# Side-chain substitutions in a minibinder against a plasmid stabilization protein

The target was a plasmid stabilization protein from Mycobacteriaceae, or possibly one domain of it.

Target sequence: MALAFHPEAAQRWTSLCSSTQPYERAVREAVAAVLRRLDSDPQRHRVGAIQFTTTPTVWAQTVAVDEGADWVIIWTVDNATEIRILRIEPAPSL

Starting binder sequence: NTQFNLPFDASGEPPFSDRSAAYLVLFFMLLRISQLPKKMSADQIIDKFLENFGDKLSDKDLEKIIKLIKETNGDLSIENIEKFGKALAQ

The predicted pose of the binder on its target:
Amino acid sequence: MALAFHPEAAQRWTSLCSSTQPYERAVREAVAAVLRRLDSDPQRHRVGAIQFTTTPTVWAQTVAVDEGADWVIIWTVDNATEIRILRIEPAPSL
Amino acid sequence: NTQFNLPFDASGEPPFSDRSAAYLVLFFMLLRISQLPKKMSADQIIDKFLENFGDKLSDKDLEKIIKLIKETNGDLSIENIEKFGKALAQ
Repeated sequence: MALAFHPEAAQRWTSLCSSTQPYERAVREAVAAVLRRLDSDPQRHRVGAIQFTTTPTVWAQTVAVDEGADWVIIWTVDNATEIRILRIEPAPSL
Repeated sequence: NTQFNLPFDASGEPPFSDRSAAYLVLFFMLLRISQLPKKMSADQIIDKFLENFGDKLSDKDLEKIIKLIKETNGDLSIENIEKFGKALAQ
């Protein structure tokens, strides 16, 4: 049972976890909820996510944040048992 | 449940590149634009693309994506987004 992090995603997560800014703390809490769900229920990682059938398959999900811009988490599933977090970043503006 | 069949390699870990990541986020953005209640024109899509990715992709990649958006007249159906992915994998 493990989430693995691509280095840039790990750096972003560390930055969010260390921030004292209220918006980034709200982002941290919303991202943490998604990460906990991915870690605890891998069969449900696809609910509400967009699937890209690349090699390997990649998933993306919007993280809604009440205080400002939303974020996106992108991940893949390695060997059906490990989820690798590829990106945690602000969603593109529309 | 939305799916894209994109035939390019996203397995580059540790060479999972910034370029591959930018393309995944781009396709995510294009899908989100296609789901908006008001349709965006090709020019509006290009403007948003440059705003979000203009400093993250090479000039060659930027030109290629702009050309694809123009060729489809901004029609961001899942079929066309998959064609973008196929063209970018070449």

Every structure and every effect on binding described here came from computation, not experiment.

## 1. F4N

Binder F4, in the strand, lay against target I50 and F52 and made backbone hydrogen bonds with target Q51 and T53. Substituting asparagine was predicted to be severely damaging. The variant could not be placed reliably on the target, suggesting that the ring helped anchor the strand.

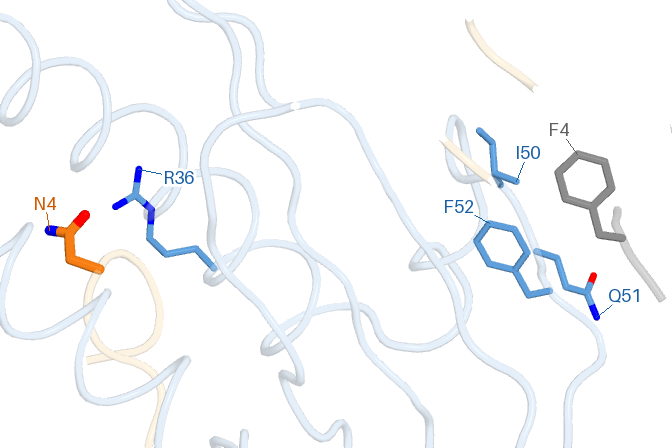
F4N overlaid on the earlier pose near target R36, I50, Q51 and F52, with the old side chain gray, the new one orange and target residues blue. These views use one predicted model apiece and draw its polar contacts as dashes; the text goes by what most predictions agree on, which may be fewer bonds.

## 2. F53I

In the binder's second helix, F53 rested on target P92. The isoleucine variant ranked far lower than the start. Its binding position was uncertain, but a short, branched side chain may have been a poor substitute for an aromatic face against proline.

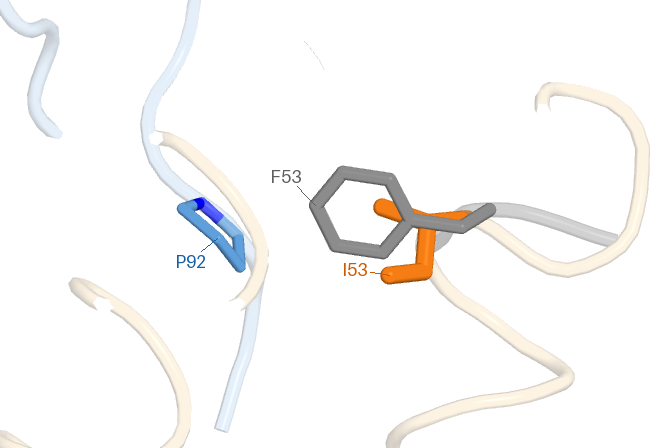
F53I beside target P92.

## 3. E51S

Binder E51, also in the second helix, hydrogen-bonded to target S93. Shortening it to serine was predicted to be tolerated, and the start remained the current lead. The serine found no lasting partner, and binder N52 also lost a hydrogen bond to target S93. These bonds probably added little, as often happens where water competes for polar groups.

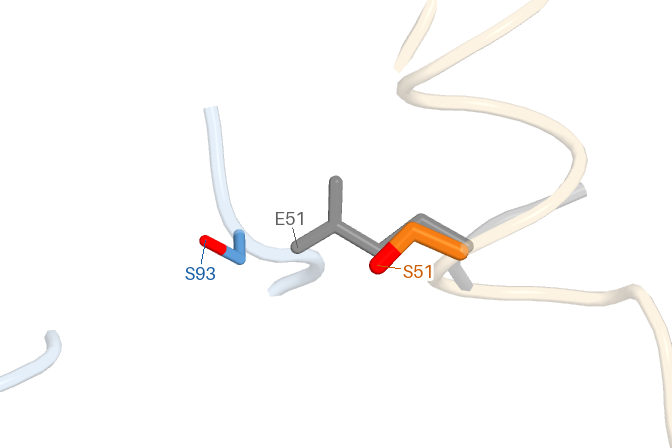
E51S beside target S93.

## 4. A21N

A21, in the binder's first helix, sat against target R87. With asparagine there, predicted affinity was essentially unchanged, and the substitution was not kept. The amide hydrogen-bonded to R87 while preserving the packing, but binder F16 lost contact with target H6. Gains and losses across the interface may have cancelled.

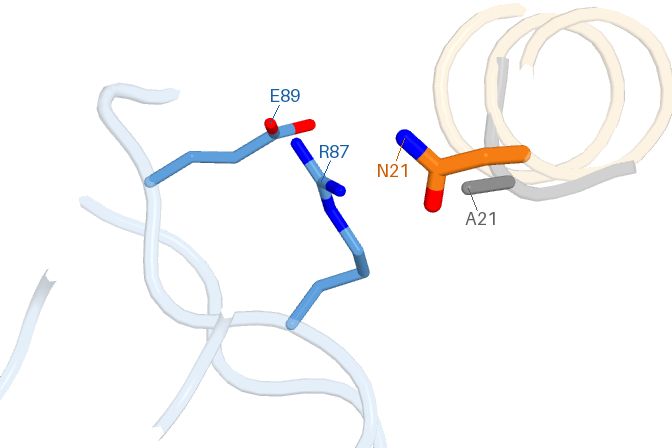
A21N with target R87 and E89.

## 5. V25L

Binder V25, in the first helix, touched target P92. Substituting leucine was predicted to be advantageous, and this variant became the current lead. L25 kept the proline contact and also reached target I74, which binder L24 ceased to touch. The longer side chain probably filled the hydrophobic space between I74 and P92 better, and leucine generally suits helices better than valine does.

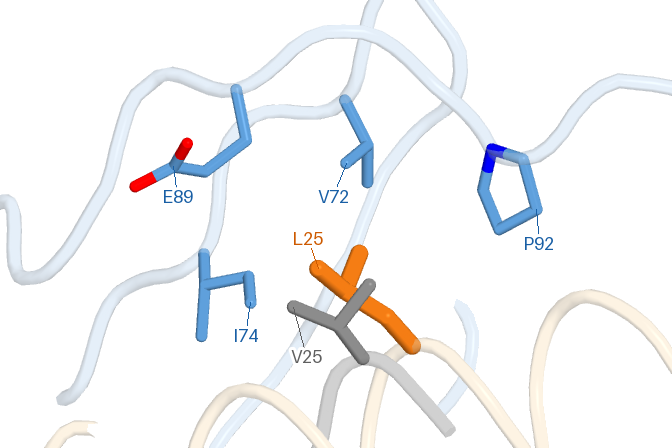
V25L among target V72, I74, E89 and P92.

## 6. F28T

Further along the first helix, binder F28 covered target I50, T62 and V72. The threonine variant ranked about level with the current lead and was set aside. Of those partners, T28 retained only I50, while binder L24 regained target I74 and binder R32 hydrogen-bonded to the backbone of target P92. These adjustments may have offset the missing ring.

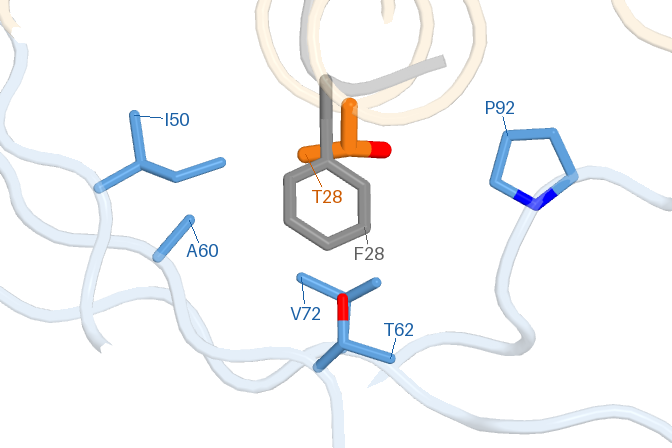
F28T with target I50, A60, T62, V72 and P92.

## 7. F53L

Leucine replaced binder F53, the second-helix ring lying on target P92. Predicted affinity decreased. L53 made no persistent contact with the target. Together with the isoleucine result, this suggested that hydrophobicity alone was insufficient and that the ring's reach or flat face mattered.

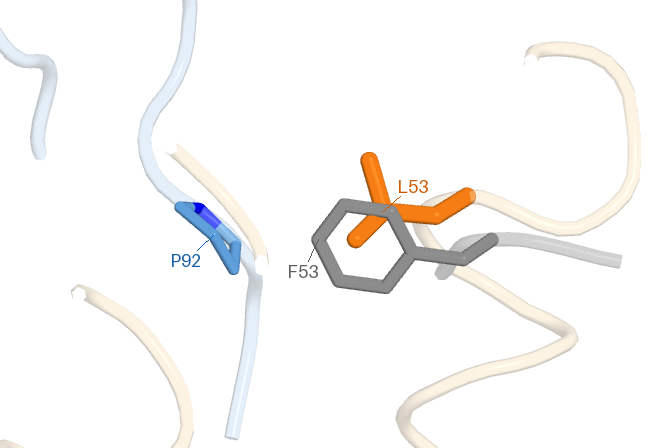
F53L near target P92.

## 8. D18Q

Binder D18, early in the first helix, formed a salt bridge with target R87 but also lay near the negative charge of target E8. Neutral glutamine was predicted to be tolerated, though it was not carried forward. Q18 only grazed R87. Removing the charge removed both an attraction and a repulsion, which plausibly balanced.

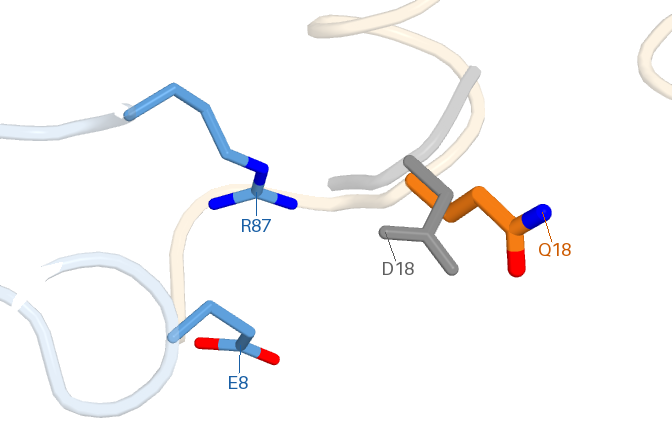
D18Q with target E8 and R87.

## 9. F8L

In the loop after the binder's strand, F8 leaned on target T54. The leucine variant was a poorer predicted binder. L8 still touched T54, so the contacts alone did not explain the loss, although the broader ring may have supported the loop better.

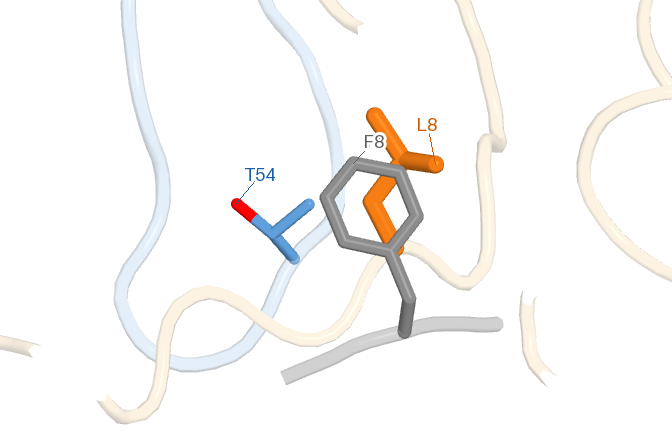
F8L beside target T54.

## 10. F4N with L25 present

Asparagine again replaced binder F4, which lay on target I50 and F52 and paired through its backbone with target Q51 and T53. The variant ranked lower than the current lead. N4 held no stable contact, and backbone bonds from binder T2 to target Q51 and from binder A10 to target T55 disappeared. The ring's packing therefore seemed to secure backbone pairing well beyond its own position.

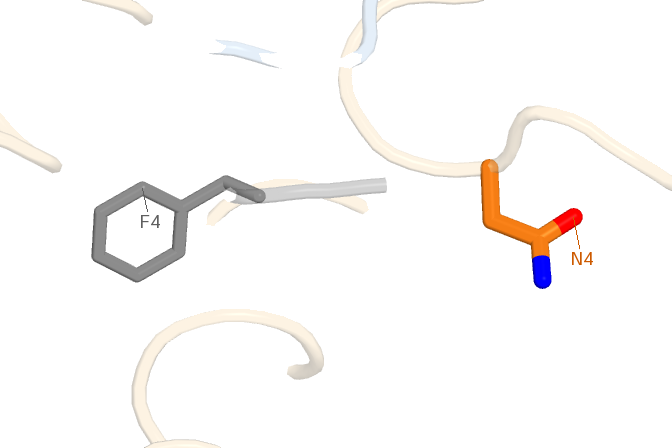
F4N, with the previous binder overlaid on the new pose.

## 11. D9E

Binder D9, a loop residue, only brushed target T55. Lengthening it to glutamate brought a predicted loss. E9 had no steady partner, binder T2 lost its backbone bond to target Q51, and binder F4 lost contacts with target F52 and T53. Aspartate may have favored a loop shape that kept the strand seated.

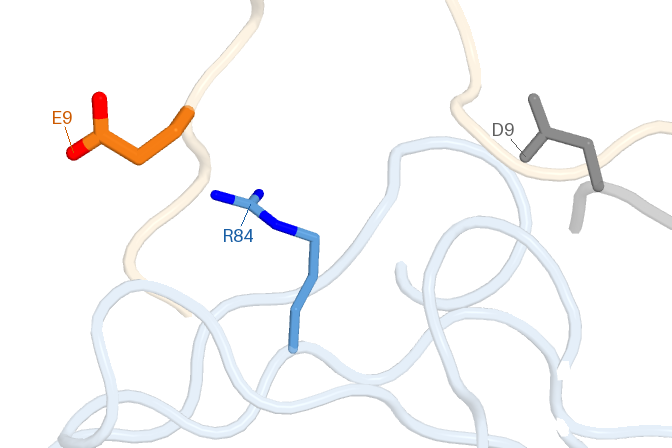
D9E near target R84, with the previous binder overlaid on the new pose.

## 12. A10F

In the same loop, binder A10 touched target T54 and shared a backbone hydrogen bond with target T55. Phenylalanine increased predicted affinity and joined L25 in the current lead. F10 preserved those contacts and extended to target V58. Nearby, binder Q3 and L6 gained hydrogen bonds to target T53, and binder D9 settled against target T55. The ring probably covered hydrophobic surface beyond alanine's reach and steadied the neighboring strand.

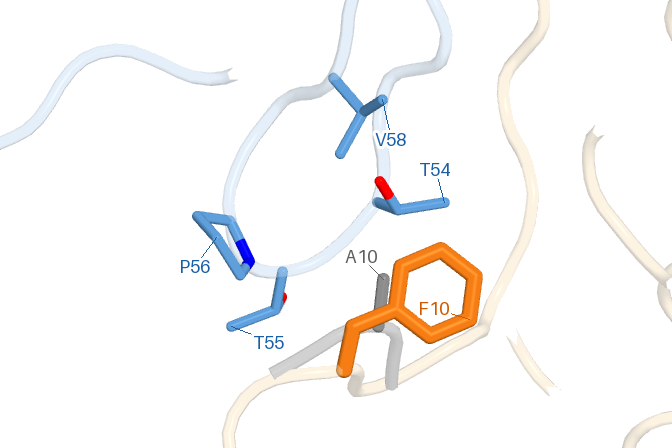
A10F among target T54, T55, P56 and V58.

## 13. L24I

Binder L24, in the first helix, sat on target F52, V58 and I74. Its isomer isoleucine gave a predicted gain and entered the current lead alongside F10 and L25. I24 touched the same residues, while binder F16 newly reached target I74. The different branching may have let neighboring side chains fit this hydrophobic patch more closely.

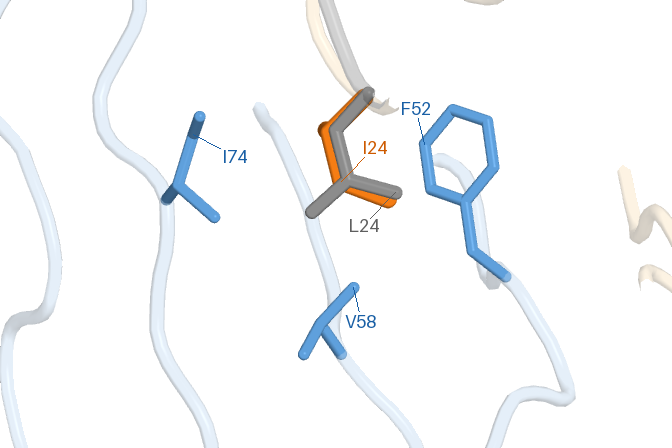
L24I with target F52, V58 and I74.

## 14. D18L

Leucine took the place of binder D18, still salt-bridged to target R87 and close to target E8. The substitution was predicted to be damaging. L18 made only glancing contact with R87. Since glutamine had also removed the charge without a predicted cost, the likelier problem was a nonpolar side chain in charged surroundings.

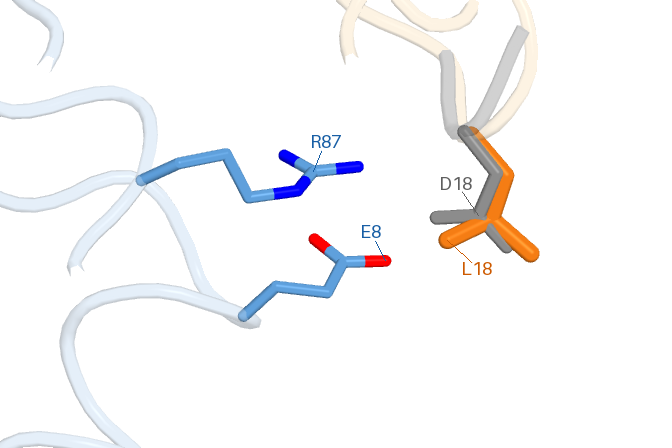
D18L with target E8 and R87.

## 15. A21V

Binder A21, tucked against target R87, was changed to valine. Predicted affinity decreased sharply. V21 still met R87, but binder F4 lost its packing with target I50, as did binder F16 with target I74. Asparagine had been tolerated, so size alone was an unlikely cause. Valine's branching next to the backbone may have disturbed how the helix sat.

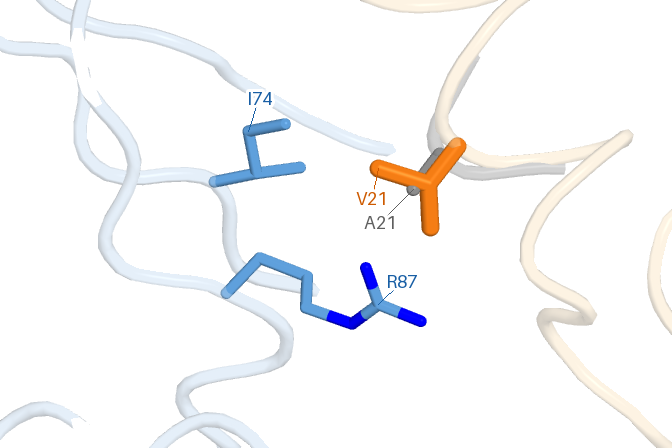
A21V with target I74 and R87.

## 16. F16A

Binder F16, in the loop before the first helix, nestled among target V58, I74, L86 and R87. The alanine variant was a much poorer predicted binder. A16 kept the backbone hydrogen bond to R87 and touched target H6 and L86, but no longer reached V58 or I74. Binder L25 also lost target I74. Removing the ring probably left a gap in the hydrophobic interface.

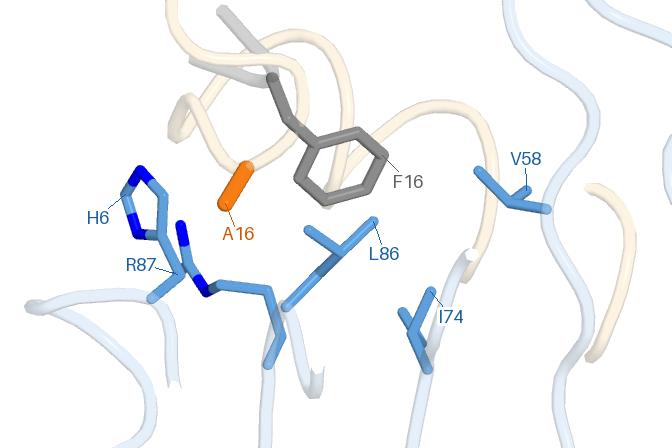
F16A among target H6, V58, I74, L86 and R87.

## 17. F10I

Isoleucine replaced binder F10, which lay on target T54 and V58 and bonded to the backbone of target T55. The result was a large predicted loss. I10 kept those contacts and added target P56, though binder L6 lost its backbone bond to target T53. The contacts hardly explained so large an effect, but branching near the backbone may have strained the loop.

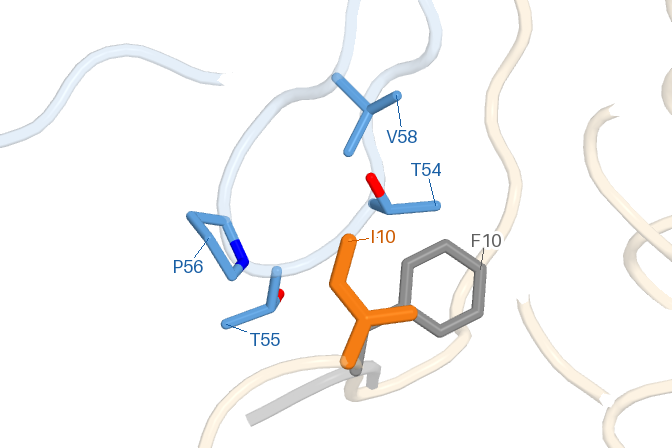
F10I among target T54, T55, P56 and V58.

## 18. F8S

Binder F8 now both touched target T54 and shared a backbone bond with target T55. The serine variant ranked far lower. S8 had no lasting contact, the binder shifted on the target, and binder F10 lost its hold on target T54 and T55. As leucine had also fallen short, the full ring seemed important for positioning this loop.

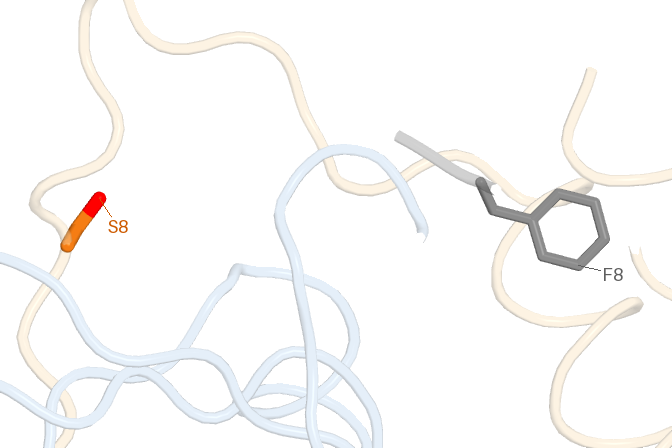
F8S, with the previous binder overlaid on the new pose.

## 19. N5L

In the binder's strand, N5 hydrogen-bonded to target T53. Leucine was predicted to be damaging and was not kept. L5 scarcely reached T53, and binder N1 lost its bond to the backbone of target R46. The likely cause was that leucine, although similar in size to asparagine, cannot hydrogen-bond through its side chain.

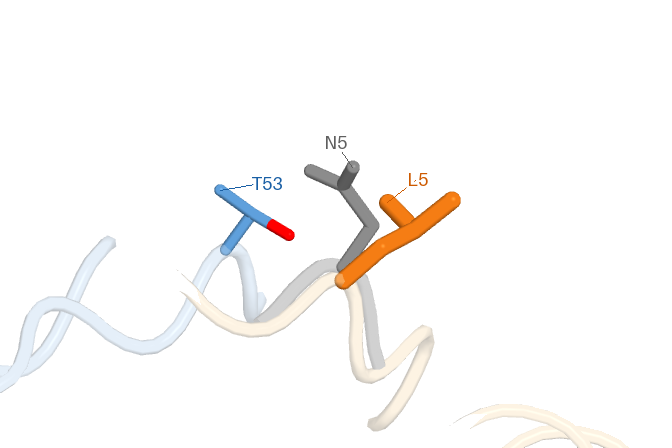
N5L beside target T53.

## The final design and what the predictions favored

The best design combined A10F, L24I and V25L. It ranked far higher than the start, and its interface was predicted with confidence.

Final binder sequence: NTQFNLPFDFSGEPPFSDRSAAYILLFFMLLRISQLPKKMSADQIIDKFLENFGDKLSDKDLEKIIKLIKETNGDLSIENIEKFGKALAQ

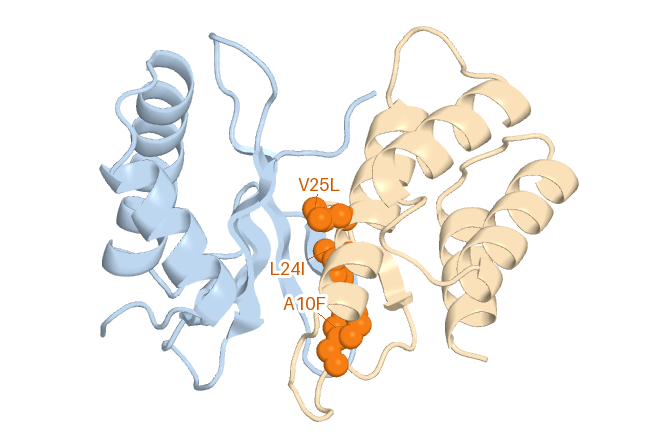
The final complex, with the target pale blue, the binder pale orange and the side chains from A10F, L24I and V25L as orange spheres.

The predictions favored a binder strand and loop paired with the target backbone from Q51 to T55, supported by phenylalanines at binder positions 4, 8 and 10. They preferred a hydrogen-bonding asparagine to leucine at position 5, and the shorter aspartate to glutamate at position 9. Over the hydrophobic surface of target F52, V58, I74 and P92, they favored rings at binder positions 16 and 53, isoleucine at 24 and leucine at 25.

Near target R87, the predictions favored a polar residue, charged or neutral, at binder position 18, and alanine or asparagine at 21. Binder positions 28 and 51 were more forgiving, accepting threonine and serine respectively. The main changes to avoid, by these predictions, were replacing the rings at binder positions 4, 8, 10, 16 or 53 with smaller side chains, even hydrophobic ones, placing a nonpolar residue at 18, and adding a branch next to the backbone at 21.